The target was the IrrE N-terminal-like domain-containing protein from Corynebacterium.

Target sequence: MDLDKLADLIGVRVVETKDLHPSHAGMYIHRRRLILLRAGLDDWNRRSVFAHELAHAYYHDEKHGDPRIENRANRWAAQLLITEDDYRSAELIHGSHPGAIAHELGVNIDVVHTWCDIRIHAGASIPIKYQRES

Starting minibinder: SEKRERSIETLRRLLEHKEFLIELAKNPDRHPILIIILGRAIKNIENPEIVKQMRKLIRILKKGDGKATQEEILKLLKELIKFIEKEIEEAQ

Computed backbone of the complex, before any changes:
């Protein structure tokens, strides 16, 4: 998924900066249509944070810290970054090991956990038996 | 005139990324992303025939497991791209 093309298509600018609060890897400022990303993030973390902030841009979120809004953004980002086919291919290679799957898919491990939770709660094709040794 | 210029700018961005849009349409797991892109773009587009085509495509994409095939979705997107190309050409 090319997140820069997606940002451009929905009219959002992206800037990397060192001037974020230490507790924030990214931020979305709705009045500016602007995503800020902390400079120097590794590729996996940058990609995961960027997708999360794009969720706020999609929903026009103006404030952060609400757990419901953050959870919605996490679920949206996980579905953006992980396809069923890519997950199944990584699982075939690495087994049901979330850390190895996250590395293969180039995302943070929390994104993999979120994706799996979505699929299980939706009655998707991820049988619980594939996760029993985790 | 500002509304027209914003509409043309939105259409140019869609056209600039047409291959990315086509790739999203080819993958059913990516159809929600295509819906997001089209839904945002509609708000800035003045040409009612383009808006109508975009709304039709969004409706079909949202059904997912409906009667539309991947071939039909791709055909509708390519037709939409041709309408966009014509609108931009006429604006120049």
């Amino acid at each position: 998924m090319d997140l820069d093309k997606l940002a451009d298509l929905i009219g959002v600018r992206v800037v990397e900066t060192k001037d974020l609060h230490p507790s924030h890897a990214g931020m979305y400022i709705h009045r500016r249509r602007l995503i800020l990303l902390r400079a120097g993030l590794d590729d996996w973390n940058r990609r995961s944070v960027f997708a999360h902030e794009l969720a706020h841009a999609y929903y026009h979120d103006e404030k952060h810290g609400d757990p419901r809004i953050e959870n919605r953004a996490n679920r949206w980002a996980a579905q953006l970054l992980i396809t069923e086919d890519d997950y199944r291919s990584a699982e075939l290679i690495h087994g049901s090991h979330p850390g190895a799957i996250a590395h293969e898919l180039g995302v943070n491990i929390d994104v993999v956990h979120t994706w799996c939770d979505i699929r299980i709660h939706a009655g998707a094709s991820i049988p619980i038996k594939y996760q029993r040794e985790s | 005139s500002e509304k027209r210029e914003r509409s043309i700018e939105t259409l140019r961005r869609l056209l600039e990324h047409k291959e990315f849009l086509i790739e999203l349409a080819k993958n059913p797991d990516r159809h929600p992303i295509l819906i997001i892109i089209l839904g945002r773009a509609i708000k800035n587009i003045e040409n009612p025939e383009i808006v109508k085509q975009m709304r039709k495509l969004i409706r079909i994409l949202k059904k997912g497991d409906g009667k539309a095939t991947q071939e039909e979705i791709l055909k509708l997107l390519k037709e939409l791209i041709k309408f966009i190309e014509k609108e931009i050409e006429e604006a120049q």

Every structure and every verdict on binding came from a computed prediction, and none was measured.

The first variant, Arg13Tyr + Leu14His, was predicted to be very harmful. In the binder's first helix, Arg13 had only grazed target Asp8, Leu9 and Gly11, and Leu14 had grazed target Leu9. The variant could not be placed reliably on the target, and such light contacts did little to explain why.

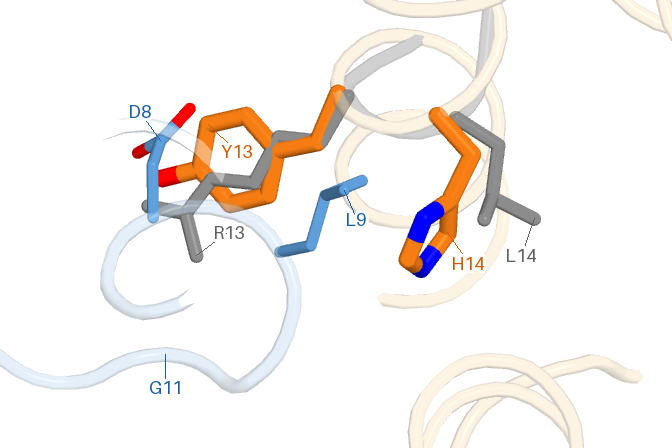
Arg13Tyr + Leu14His laid onto the earlier pose near target Asp8, Leu9 and Gly11, with old side chains gray, new ones orange and target residues blue. These views use one predicted model apiece and draw its polar contacts as dashes; some don't hold up in repeat predictions, and the text doesn't count them.

Leu24Phe was predicted to be harmful. Both side chains rested against target Met1. Elsewhere, binder Arg13 gained a salt bridge to target Asp8 and binder Ile33 reached target Trp76, but binder Ile37 left target Leu6. The larger ring may have disturbed the seating of the helices.

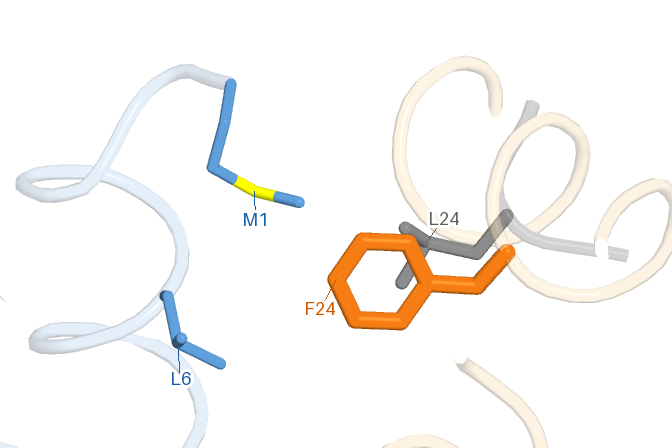
Leu24Phe beside target Met1 and Leu6.

For Arg13Tyr + Ile36Thr, the predicted effect was strongly harmful. The tyrosine lay against target Asp8 and Leu9, but binder His17 lost its hydrogen bond to that aspartate. In the second helix, Ile36 had covered target Tyr58 and Trp76, whereas the smaller, more polar threonine only brushed Tyr58. Binder Ile37 also left target Leu6. Either substitution could have been responsible.

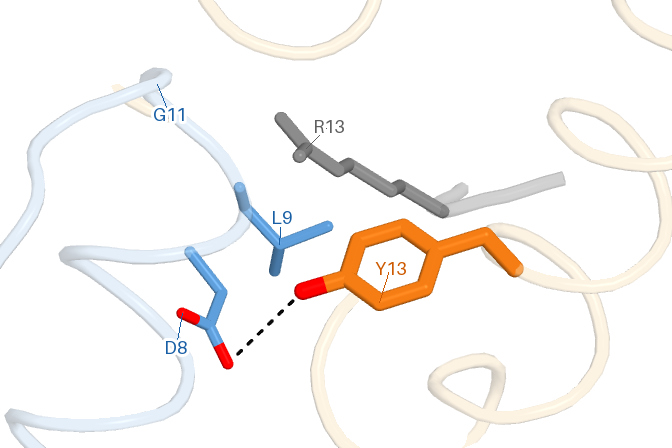
Arg13Tyr with target Asp8, Leu9 and Gly11.

Arg13His + Phe20Glu + Ile33Ser was predicted to be severely harmful, and no dependable binding mode emerged. Binder Phe20 had sat among target Met1, Asp2, Lys5 and Leu9, and binder Ile33 against target Met1, Leu6 and Leu80. A carboxylate and a small hydroxyl probably made poor partners for this largely hydrophobic surface, although the histidine's share was unknown.

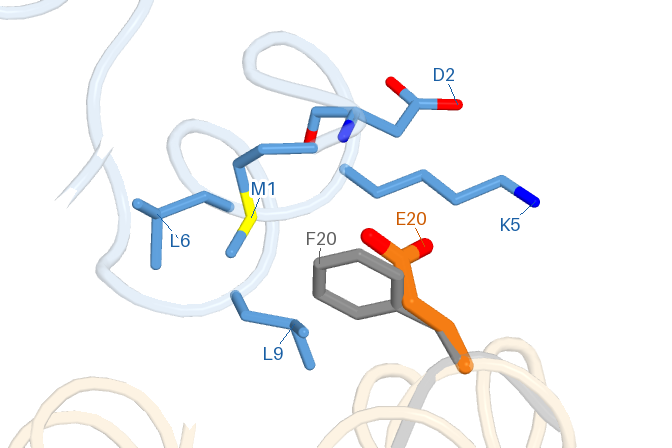
Phe20Glu laid onto the earlier pose, with target Met1, Asp2, Lys5, Leu6 and Leu9.

The pair Leu24Glu + Ile36Lys was predicted to be harmless but brought no gain, so the starting design remained the running best. Glu24 still met target Met1, and Lys36 kept target Tyr58 though not Trp76, presumably through the hydrocarbon parts of their side chains. Binder Arg40 let go of target His60 and the Tyr58 backbone, hydrogen bonding instead to the backbone of target Ile10.

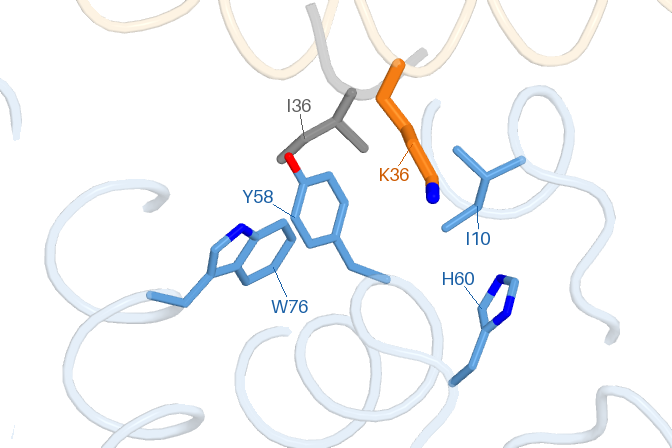
Ile36Lys with target Ile10, Tyr58, His60 and Trp76.

Arg13Lys + Arg40Asn + Glu49Lys was predicted to be helpful and became the running best. Lys13 settled against target Asp8 and formed a salt bridge where the arginine had made only glancing contact. Asn40 gave up the arginine's packing and hydrogen bonds around target Tyr58 and His60 and merely skimmed Leu9 and Ile10. Binder position 49 had no lasting contact before or after. The new charge pair was a plausible source of the gain, but no variant isolated it.

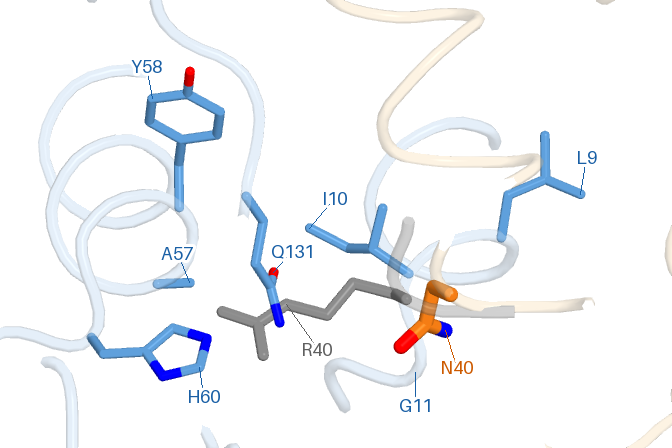
Arg40Asn near target Leu9, Ile10, Tyr58 and His60.

On that new background, Arg30Ile + Glu90Lys was predicted to be harmful. Binder Arg30 had lain against target Met1 and Leu80 while hydrogen bonding to the backbone of Gln79 and Leu80. Isoleucine, which has no side-chain donor, only grazed target Met1, Gln79 and Ile128. Binder position 90 stayed off the interface.

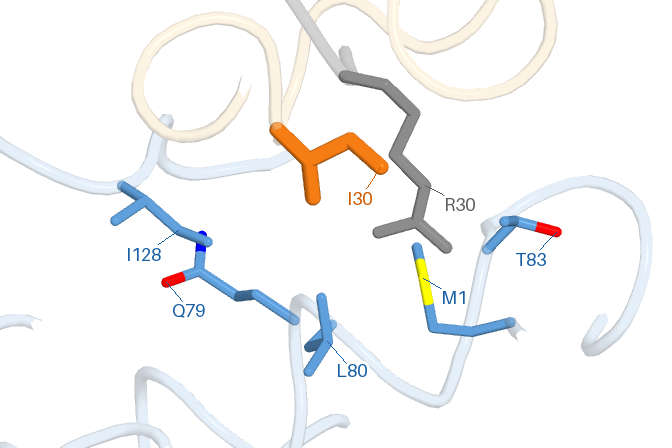
Arg30Ile with target Met1, Gln79, Leu80 and Ile128.

Made alone, Arg30Ile was predicted to be very harmful. The isoleucine held no stable contact, and new packing between binder Lys13 and target Leu9 did not compensate. This isolated the value of binder Arg30, probably a matter of its reach and its bonds to the target backbone. The contacts did not explain why the damage had been milder alongside Glu90Lys.

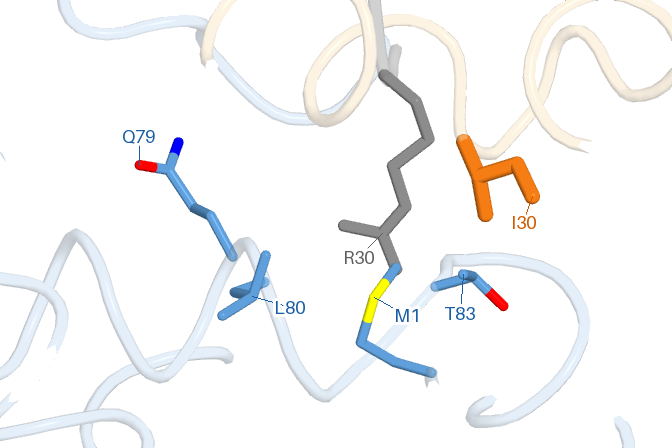
Arg30Ile alone, with target Met1, Gln79, Leu80 and Thr83.

The prediction for Phe20Met + Asn40Arg was strongly harmful. Methionine kept the ring's target neighbours, Met1, Asp2, Lys5, Leu6 and Leu9, and the restored arginine again bonded to target His60 and the Tyr58 backbone. Binder Ile33 gained target Tyr58 and Trp76, while binder Ile37 traded target Leu6 for Ile10. These contacts gave no clear reason for so large a drop. The flexible methionine may have filled the site less well, or arginine may have suited position 40 less than its bonds suggested.

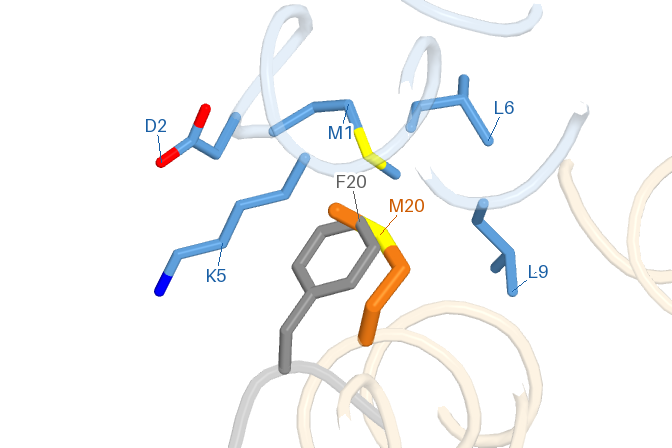
Phe20Met among target Met1, Asp2, Lys5, Leu6 and Leu9.

Phe20Tyr + Lys62Leu was predicted to be harmful. Tyr20 retained target Asp2, Lys5 and Leu9 but lost Met1 and Leu6, while Leu62, in the third helix, made a faint new contact with target Tyr130. A hydroxyl is costly to bury and may have kept the ring away from the hydrophobic part of its site, though the two substitutions were not separated.

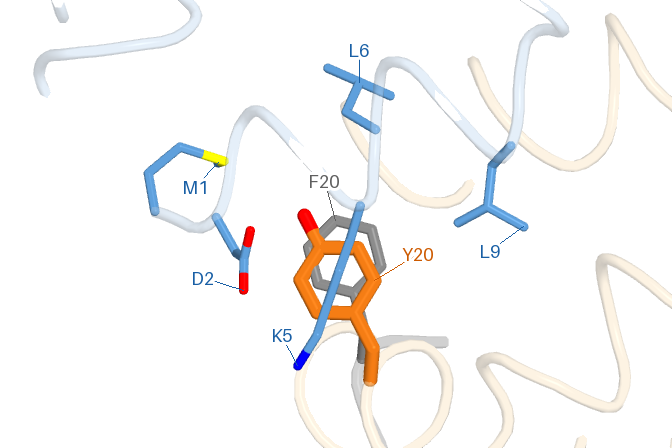
Phe20Tyr with target Met1, Asp2, Lys5, Leu6 and Leu9.

Together, Lys13Glu + Phe20Met were predicted to be very harmful, leaving the binder's placement uncertain. Glutamate put a negative charge where lysine had paired with target Asp8, so repulsion was a likely contributor. The loss of the binder's aromatic ring at position 20 may have added to it.

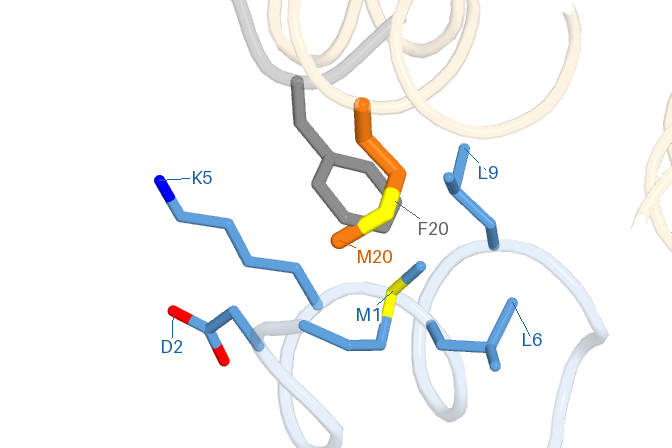
Phe20Met shown with target Met1, Asp2, Lys5, Leu6 and Leu9.

His17Leu + Arg30Met + Ile33Met was predicted to be severely harmful and yielded no trustworthy complex. Leucine could not reproduce the hydrogen bond from binder His17 to target Asp8, nor methionine those from binder Arg30 to the target backbone. Binder Ile33, which had rested on target Leu80, changed shape too. Losing the polar anchors was a reasonable but unproven explanation.

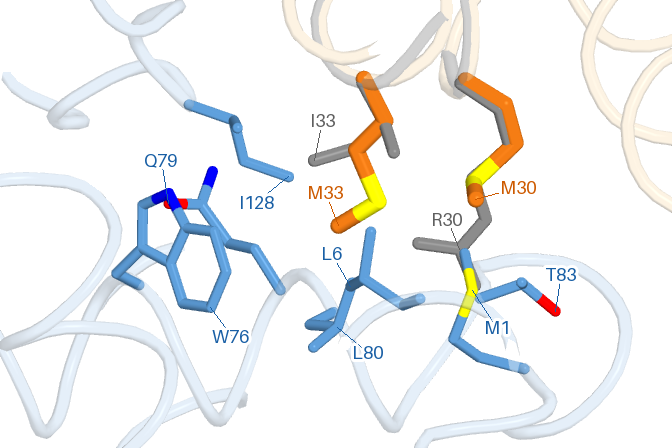
Arg30Met + Ile33Met laid onto the earlier pose, with target Met1, Leu6, Trp76, Gln79 and Leu80.

Glu16Lys + Ile36Leu was predicted to be helpful, and both substitutions passed into the running best. Binder Glu16 had held a negative charge close to target Asp8, and lysine turned that likely repulsion into a salt bridge. Leu36 kept the isoleucine's contact with target Tyr58 and also reached Ile10, perhaps because leucine branches farther from the backbone. Either change, or both, could have supplied the gain.

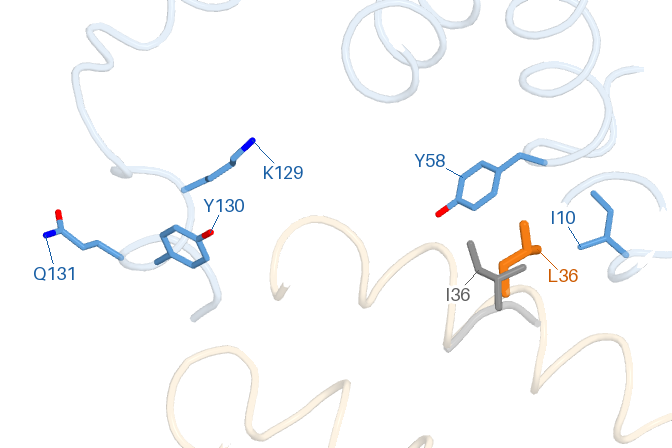
Ile36Leu with target Ile10, Tyr58 and Lys129 to Gln131.

Next came Leu24Lys + Leu36Val + Lys67Arg, which was predicted to be harmful. Lys24 no longer held target Met1, and the shorter Val36 exchanged target Ile10 for Trp76 while keeping Tyr58. Binder position 67 stayed clear of the target. Binder Phe20 lost target Met1 and Leu6, binder Arg30 lost its bond to target Gln79, and binder Lys62 came near the similarly charged target Arg132. Thinner packing around the target's N-terminus probably contributed.

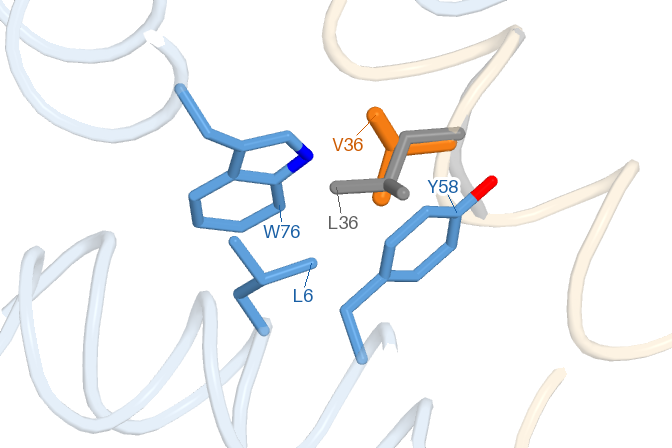
Leu36Val with target Leu6, Tyr58 and Trp76, the old binder laid onto the new pose.

Leu24His + His31Pro + Glu71Lys was predicted to be very harmful. His24 still touched target Met1, Pro31 made a new contact with target Gln79, and binder position 71 remained uninvolved. However, binder Arg30 lost its hydrogen bonds to the backbone of target Gln79 and Leu80. Proline constrains the backbone and lacks an amide hydrogen, so it may have reshaped this part of the second helix and displaced the neighbouring arginine.

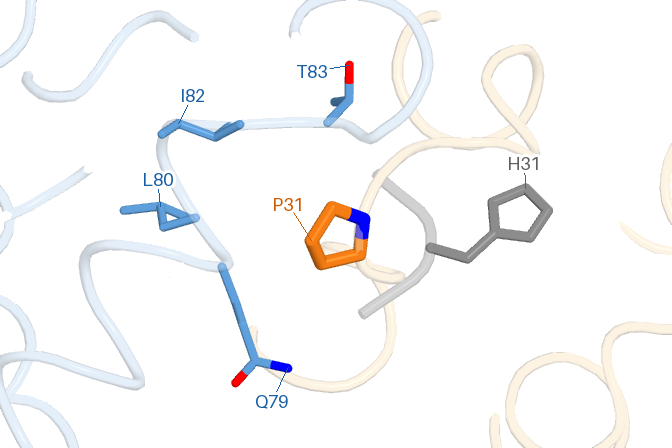
His31Pro with target Gln79, Leu80, Ile82 and Thr83, the old binder laid onto the new pose.

With Leu14Glu + Phe20Tyr + Asn40Asp, the predicted effect was strongly harmful, and the binder adopted a different pose. Glu14, replacing a leucine that had grazed target Leu9, hydrogen bonded to target Tyr58. Tyr20 left target Met1, Asp2 and Lys5 to sit among Leu6, Leu9, Tyr58 and Trp76. Position 40 swapped packing against target Ile10 for a salt bridge to target Arg72. The new polar pairs apparently did not make up for the original fit.

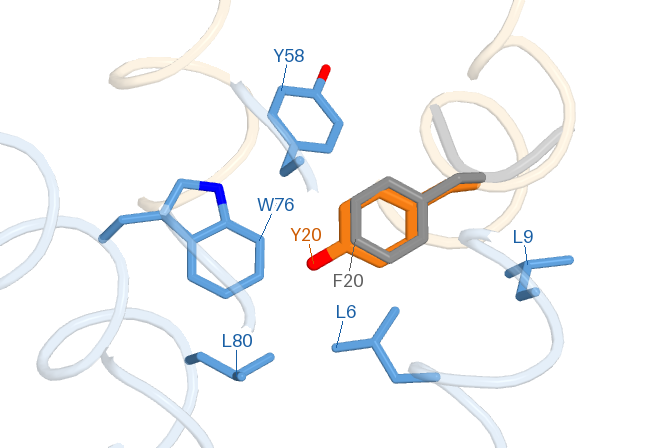
Phe20Tyr with target Leu6, Leu9, Tyr58 and Trp76, the old binder laid onto the new pose.

Phe20Gln + Arg30Pro + Ile33Phe was predicted to be severely harmful. Gln20 kept only target Asp2 and Lys5, Pro30 made no lasting contact, and Phe33 traded target Leu80 for Ile10. The binder shifted, its Ile37 and Asn40 leaving target Leu6 and Ile10. New links from binder Lys13 to the target Asp8 backbone and from binder Asp29 to target Arg119 seemed a poor exchange for the lost ring and arginine.

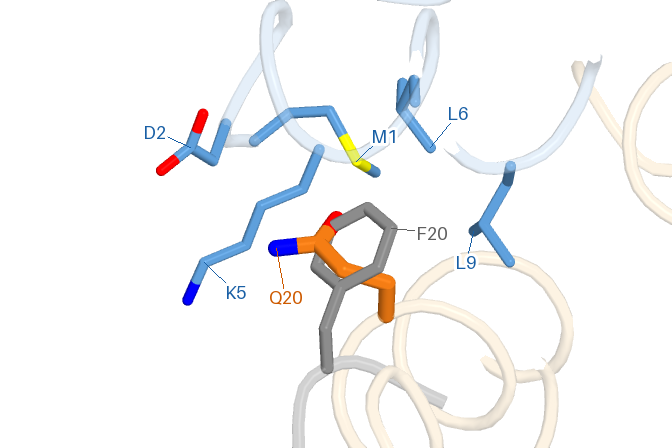
Phe20Gln with target Met1, Asp2, Lys5, Leu6 and Leu9.

The single substitution Leu36Tyr was predicted to be helpful and was kept. Tyrosine preserved the packing against target Ile10 and Tyr58 and added a hydrogen bond to target His60. The design improved even though binder Ile33 left target Leu6 and Leu80 and binder Asn40 left target Ile10. A ring tipped with a hydroxyl probably suited this hydrophobic patch with a histidine at its edge.

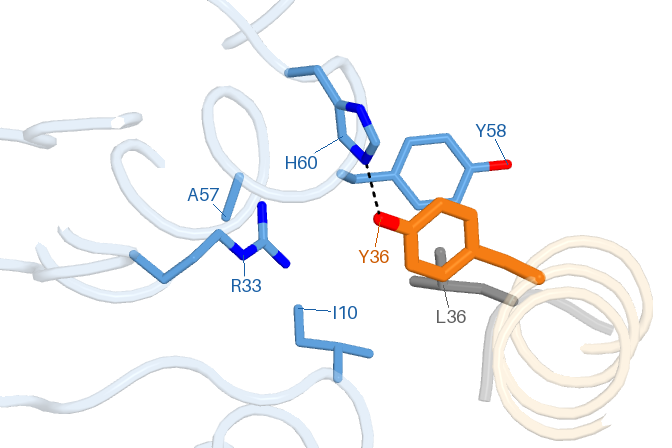
Leu36Tyr with target Ile10, Arg33, Ala57, Tyr58 and His60.

That variant was the overall best, carrying Arg13Lys + Glu16Lys + Ile36Tyr + Arg40Asn + Glu49Lys relative to the start. It was predicted to bind far better than the starting design, and its interface was modelled with confidence.

Final sequence: SEKRERSIETLRKLLKHKEFLIELAKNPDRHPILIYILGNAIKNIENPKIVKQMRKLIRILKKGDGKATQEEILKLLKELIKFIEKEIEEAQ

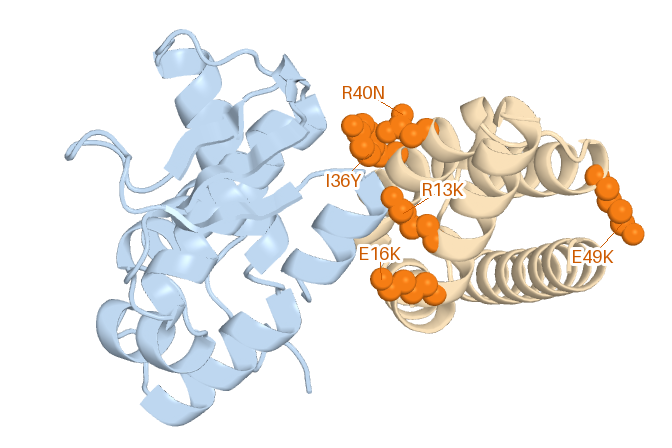
The final complex, with the target pale blue, the binder pale orange and side chains that differ from the start as orange spheres.

The predictions favored a hydrophobic binder face bordered by specific polar contacts. At its centre, binder Phe20 covered target Met1, Asp2, Lys5, Leu6 and Leu9. Every variant replacing it fared worse, though each also carried other substitutions. Binder Leu21 and Ile37 added packing against target Leu9, binder Leu24 against target Met1, and binder Ile33 against target Trp76.

Around target Asp8, the favored binder residues were positive charges and hydrogen bond donors: Lys13, Lys16 and His17. In the final model, Lys16 formed the salt bridge, His17 hydrogen bonded to the aspartate and Lys13 bonded to its backbone. Single substitutions gave the clearest support to binder Arg30, which reached the backbone of target Gln79 and Leu80, and to binder Tyr36, which joined packing against target Ile10 and Tyr58 with a bond to His60.

The predictions disfavored isoleucine at binder position 30 and phenylalanine at 24. Less directly, through combined substitutions, they argued against acidic or aromatic residues at 13, polar residues at 20, short side chains at 36 and proline at 30 or 31. New contacts elsewhere did not rescue variants that gave up the packing of binder Phe20 or the hydrogen bonds of binder Arg30.